Minibinder variants against the HTH-type transcriptional regulator SarZ

Target, SarZ from Bacillota: MQENITLAAEEIAMFCRLHMNVKKGLPIRSSEMGVLIYIQKQNEAVTPLMISNFFQIAKPSVTTMVNELIKKNYLTKMPSATDGRSYTVSITDKGQELVASTHYEYFKSIELLKEQMGVEDFDTFLRLIQNANEILKGAKNQ

Starting binder, 63 residues: SESFEEKLRILLAFLQAQIAFLKARLEAVRASGEGSPEVERAIEEAIEDRQMVERGYERLLAQ

Modelled complex:
Amino acid sequence: MQENITLAAEEIAMFCRLHMNVKKGLPIRSSEMGVLIYIQKQNEAVTPLMISNFFQIAKPSVTTMVNELIKKNYLTKMPSATDGRSYTVSITDKGQELVASTHYEYFKSIELLKEQMGVEDFDTFLRLIQNANEILKGAKNQ
Amino acid sequence: SESFEEKLRILLAFLQAQIAFLKARLEAVRASGEGSPEVERAIEEAIEDRQMVERGYERLLAQ
Repeated sequence: MQENITLAAEEIAMFCRLHMNVKKGLPIRSSEMGVLIYIQKQNEAVTPLMISNFFQIAKPSVTTMVNELIKKNYLTKMPSATDGRSYTVSITDKGQELVASTHYEYFKSIELLKEQMGVEDFDTFLRLIQNANEILKGAKNQ
Repeated sequence: SESFEEKLRILLAFLQAQIAFLKARLEAVRASGEGSPEVERAIEEAIEDRQMVERGYERLLAQ
């Protein structure tokens, strides 16, 4: 009977769903978050063309993404000296907070595990995962 | 600045894990015959959305 193996597969799948937050309702798409992070890290004003070139996506698609992010107040459009043809975007305080909270959410579940399991059990959990990763890594190399 | 690359590597690792999970879900849905075109398309879009970001992060790290 493979009950223990079946249970392990089911539990690992559940853990991945809970930890990876694939089903959580993020307020924006992953691609939009990637664009926010890109803009946040630039030291200069960012144009839709820069985003298009960086992510290798069509400029109309970038315009749609940028407009959604502006609508949700994660980006702001910087005024142009010319009428409406060119603009840059910058991340708002709300956008910066969203990026920061997303980084926090990636680590929050790990911190929760450490707090609720206790240090000793969490350390054991970590060692077992590291051992499993080494085993699986070795199998891939064969 | 010196932490940007480290944060980006972590974000990339999580992103790649999400892509792998979604690909496995797509395969399972297709094999079961229980999926609908709408469910499969939603999963495919979620994969493509993340792959766009993956390519961007990989380019930043290659510099």

The site on SarZ was mostly helical. Binder helix 1 lay against target H19, M20, H103, Y106 and F107, while helix 2 ran from a polar patch at target R29, S30 and S31 toward target G34, I37, F54 and F55. All structures and binding outcomes here were computed, not measured. Each design was compared with the best so far, called the parent sequence.

The first design changed L to I at position 11 and M to I at position 52. The leucine had touched target H103 and Y106, and the methionine target S31, F55, I57 and M65. The calculation favored the pair, and both were carried forward. Binder I11 only grazed target I37, while I52 rested on target F55 and I57. A more rigid, branched side chain may suit that hydrophobic patch, but neither mutation was tested alone.

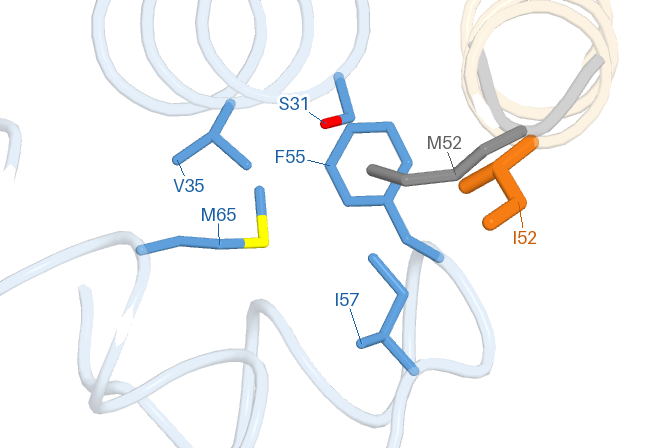
M to I at position 52, with the old side chain gray, the new one orange, and target S31, V35, F55, I57 and M65 blue. In every panel, a dashed line is a polar contact in that particular model; the text goes by what most predictions agree on, which may be fewer bonds.

Next came I to L at position 10, where isoleucine met target H103, Y106 and F107. This design underperformed in silico. Leucine merely brushed target F107 and I110, suggesting that the aromatic cluster is sensitive to where a side chain branches.

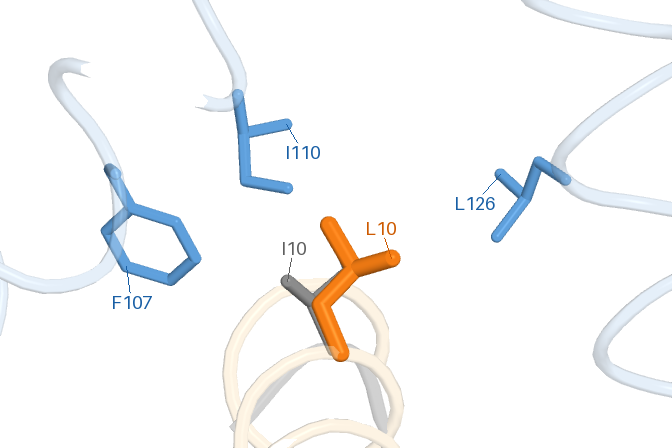
I to L at position 10, near target F107, I110 and L126.

F to D at position 14 was paired with I to R at position 52. The phenylalanine had leaned on target Y106, and the isoleucine on target F55 and I57. The result was far inferior by the score, and the binder could not be placed reliably. Charges in hydrophobic patches were the likely problem, though the share of each is unknown.

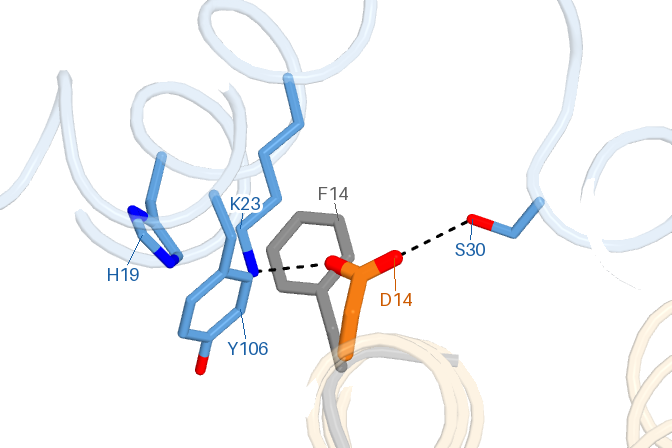
F to D at position 14, with target H19, K23, S30 and Y106.

Y to E at position 57 replaced a helix 2 tyrosine that covered target G34 and I37 and hydrogen-bonded to the backbone of that glycine. The mutation was predicted to impair binding. Glutamate found no lasting partner, and the binder shifted. A broad ring probably covers the surface left open by glycine better than a carboxylate can.

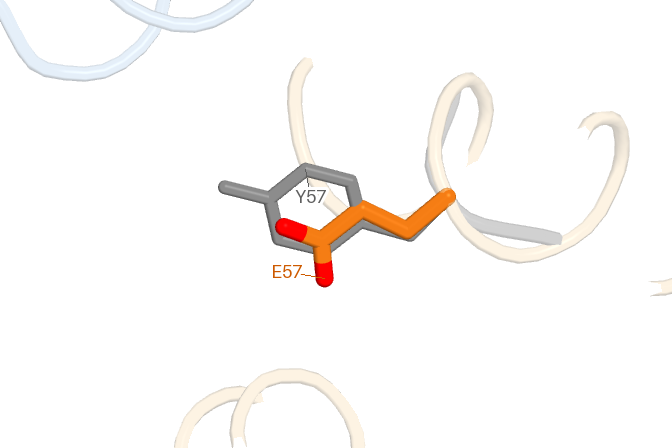
Y to E at position 57, with the old binder overlaid on the new pose.

K to A at position 7 shortened a helix 1 side chain that lay against target H103. The score was essentially unchanged, and lysine was retained. Alanine touched target F107 instead, so the lysine's contact appeared dispensable.

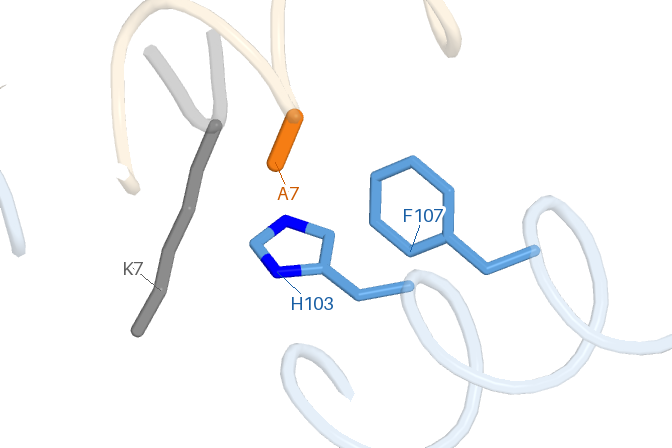
K to A at position 7, beside target H103 and F107.

Another design combined L to F at position 15 with R to Q at position 59. The leucine had skimmed target S30, while the arginine lay on target F54 and hydrogen-bonded to its backbone. The predicted effect was negative. The binder sat differently, with F15 against target H19 and Y106, and Q59 against target K41 and F54 without the hydrogen bond. Either the added bulk or the lost bond could have been responsible.

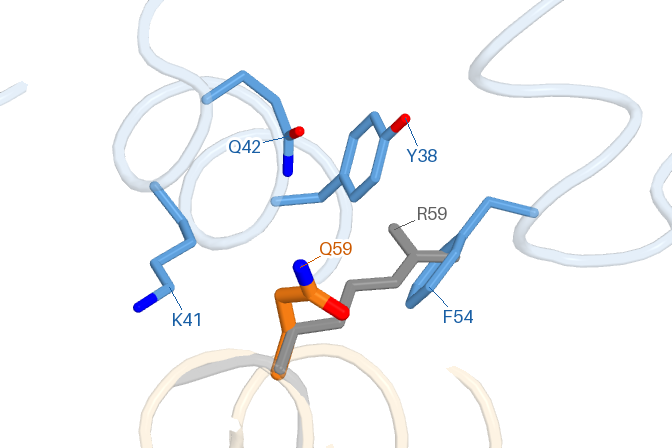
R to Q at position 59, among target Y38, K41, Q42 and F54.

R to Y at position 50 altered a helix 2 residue in marginal contact with target S30. The calculation disfavored it. Tyrosine was just as peripheral, while binder E2 and I10 lost target H103 and binder V53 lost target G34. The local contacts did not explain these losses.

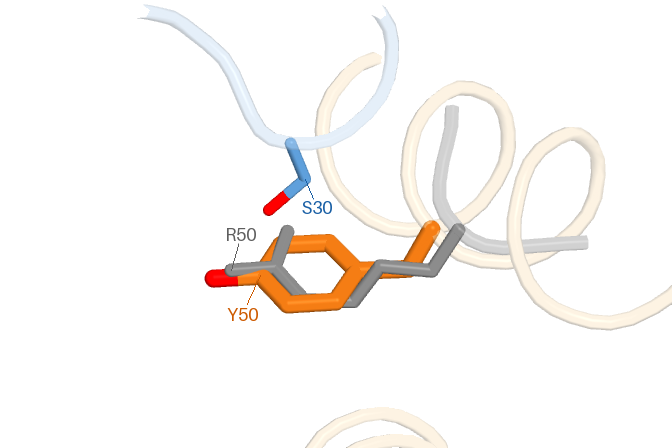
R to Y at position 50, next to target S30.

L to T at position 15 replaced the helix 1 leucine that skimmed target S30. This design outperformed the parent sequence in silico and took its place. Threonine made no persistent target contact, and binder E2 lost its hydrogen bond to target H103, so the contacts left the gain unexplained.

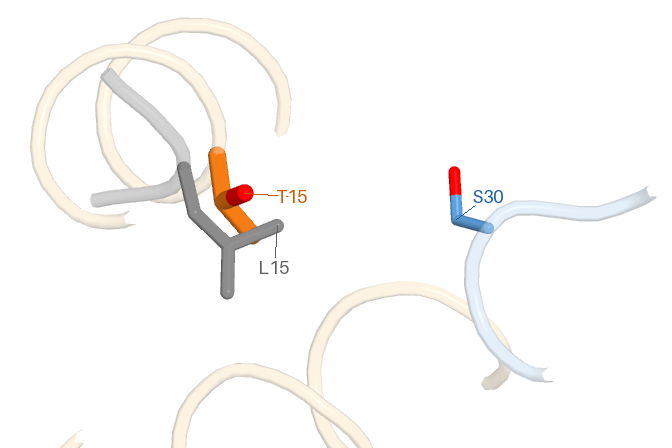
L to T at position 15, next to target S30.

D to H at position 49 came with Q to I at position 63. The aspartate had formed a salt bridge with target R29 and hydrogen bonds to the target's S30 and S31 backbone and S31 side chain. The terminal glutamine scarcely reached target F54. The predicted effect was strongly negative. Binder H49 held no stable contact, while I63 settled against target K41 and F54. Loss of the polar network was a plausible cause, though this design alone could not separate the mutations.

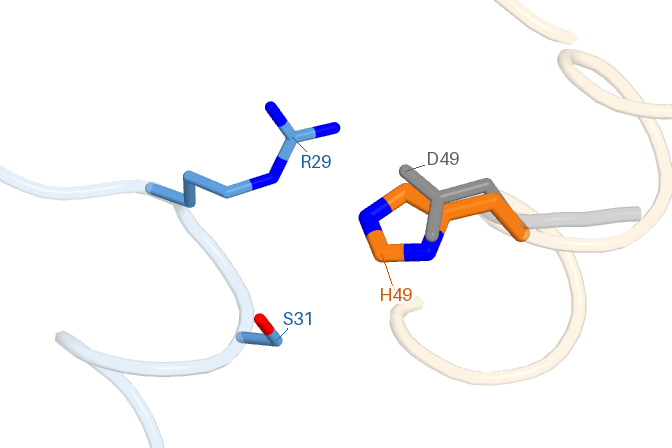
D to H at position 49, with target R29 and S31.

L to T at position 60 changed a residue near the end of helix 2 that nestled against target Y38 and F54. The design was strongly disfavored by the calculation. Threonine kept only target F54 and the binder moved, probably because a short, polar side chain could not span the two rings.

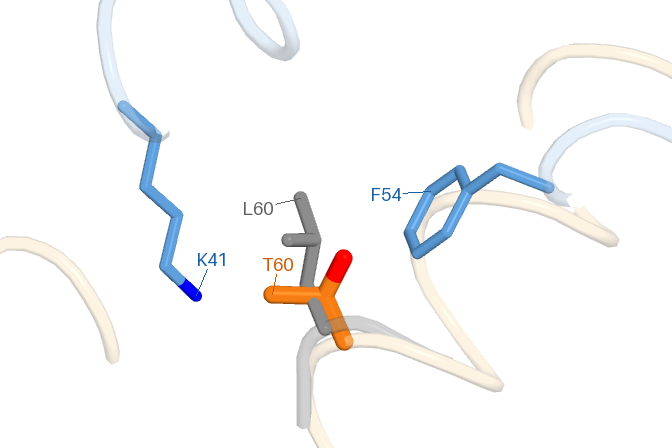
L to T at position 60, near target K41 and F54.

V to A at position 53 trimmed a side chain facing target S30, S31 and G34. It was predicted to improve binding and joined the parent sequence. Alanine touched only target S30, but binder R50 now engaged that serine too, and binder I52 reached target S31. Less bulk may have let helix 2 sit closer.

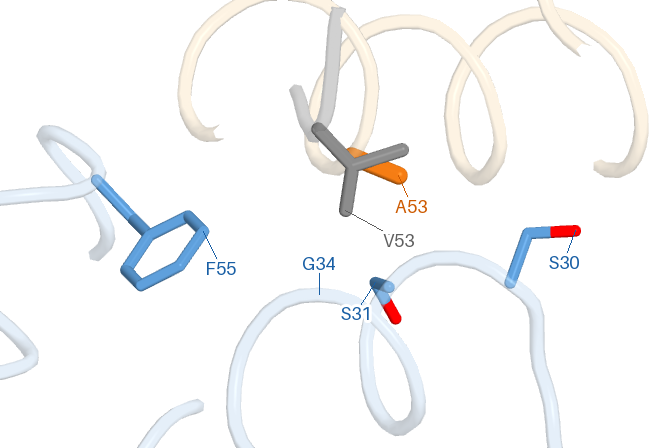
V to A at position 53, facing target S30, S31, G34 and F55.

D to N at position 49 was then combined with Q to I at position 63. The aspartate had held its network with target R29, S30 and S31, and the glutamine grazed target F54. The calculation showed no clear preference, and neither mutation was kept. Asparagine lost the salt bridge but preserved the hydrogen bonds, while I63 had no regular partner. Since the histidine design also carried I63, the comparison suggested that hydrogen bonding mattered more than charge at position 49, although the parent sequences differed at position 53.

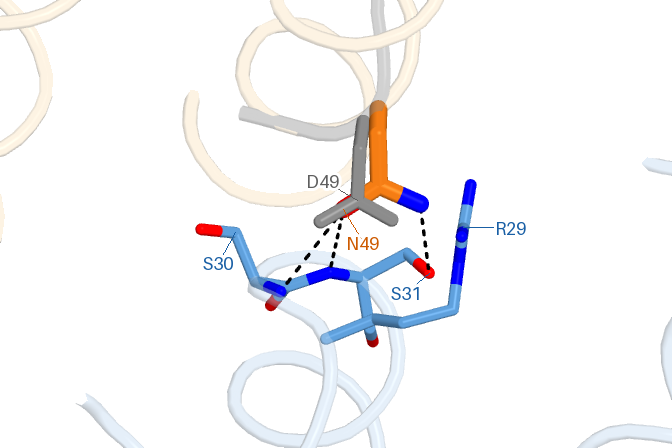
D to N at position 49, with target R29, S30 and S31.

E to F at position 5 accompanied L to K at position 60. The glutamate had no consistent target contact, whereas the leucine met target Y38, K41 and F54. This design underperformed badly in silico. Binder F5 stayed unengaged, and K60 touched only the like-charged target K41. As with threonine, lost aromatic contact at position 60 seemed the likely cause, though an effect of F5 could not be excluded.

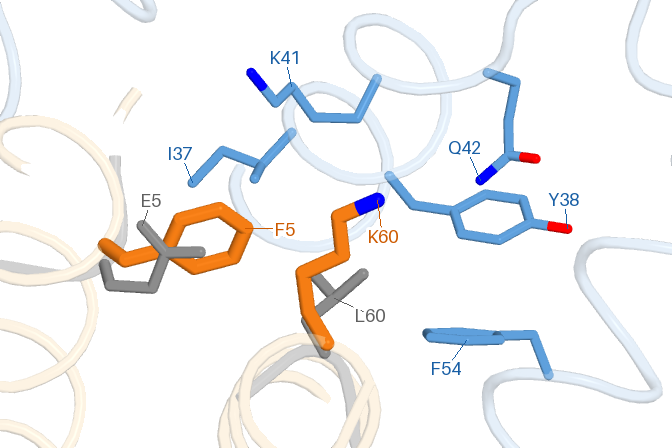
L to K at position 60 and E to F at position 5, with target I37, Y38, K41, Q42 and F54.

I to Y at position 52 was tried with Y to N at position 57. The isoleucine had contacted target S31, F55 and I57, and the tyrosine target G34 and I37. By the score, the pair was far inferior. Binder Y52 retained only target I57, and binder N57 hardly reached target G34 and I37. One side chain may have been too large and the other too small.

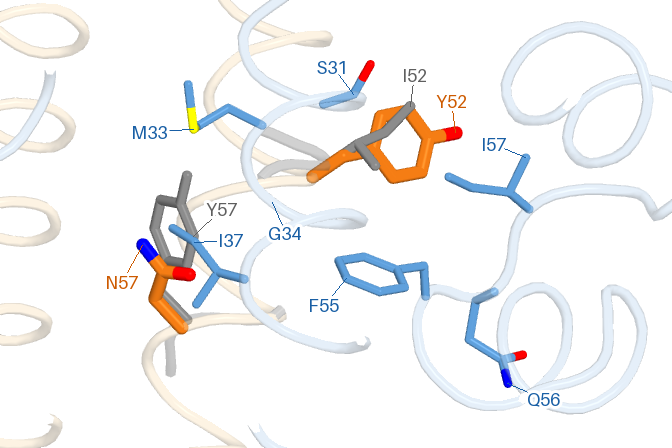
I to Y at position 52 and Y to N at position 57, with target residues including S31, G34, I37, F55 and I57.

R to A at position 55 removed a binder side chain that lightly touched target F55. The predicted effect was neutral, and the parent sequence stood. Alanine made no sustained contact, consistent with a position at the edge of the interface.

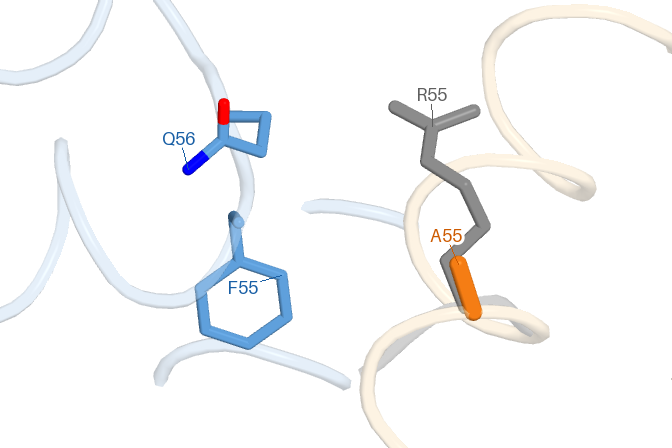
R to A at binder position 55, near target F55 and Q56.

R to W at position 59 replaced an arginine that lay on target F54 and hydrogen-bonded to the backbone of target N53 and F54. It was predicted to impair binding severely. Tryptophan met target Y38 and F54 without those bonds, and binder L60 lost target Y38. Glutamine had also lacked backbone bonding here, which suggested that arginine's reach and hydrogen-bond donors both mattered.

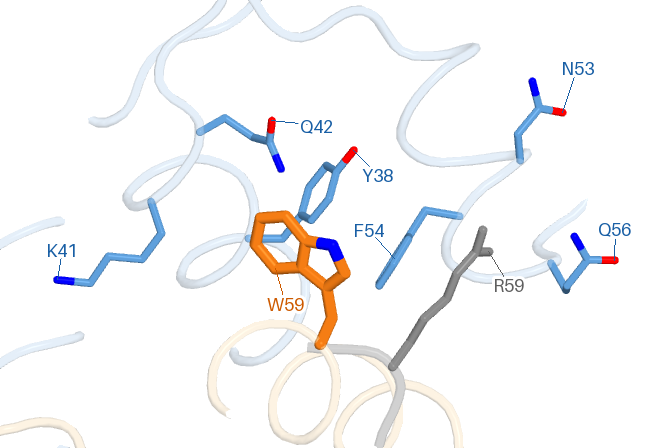
R to W at position 59, with target residues including Y38, N53 and F54.

The best design overall carried L to I at position 11, L to T at position 15, M to I at position 52 and V to A at position 53. It was far superior to the start by the score, and its interface was confidently predicted.

Final sequence: SESFEEKLRIILAFTQAQIAFLKARLEAVRASGEGSPEVERAIEEAIEDRQIAERGYERLLAQ

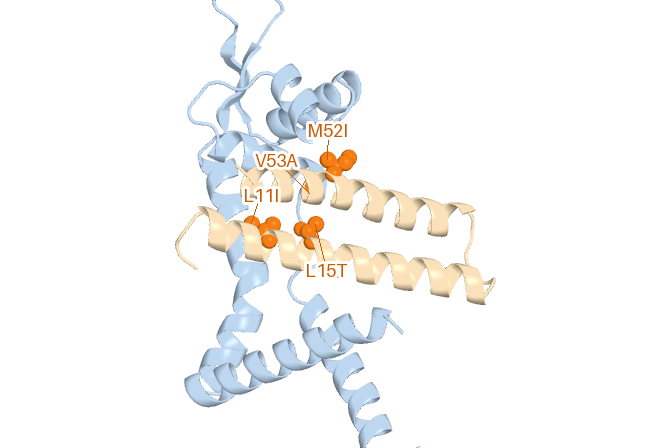
The final complex, with the target pale blue, the binder pale orange and side chains that differ from the start as orange spheres.

Against SarZ, the predictions favored a hydrophobic binder face with two polar anchors. One was position 49, where aspartate or asparagine hydrogen-bonded to target S30 and S31. The other was arginine at 59, reaching the backbone of target N53 and F54. The rest of helix 2 did best with isoleucine at 52 against target F55 and I57, a small alanine at 53, tyrosine at 57 over target G34 and I37, and leucine at 60 against target Y38 and F54.

On helix 1, the favored design set I10, I11 and F14 around target Y106, with threonine preferred at 15. Binder positions 7 and 55 tolerated alanine. The predictions argued against polar or charged replacements at 57 and 60, leucine at 10, tyrosine at 50 and tryptophan at 59. On evidence from paired mutations only, they also discouraged histidine at 49, aspartate at 14, and arginine or tyrosine at 52.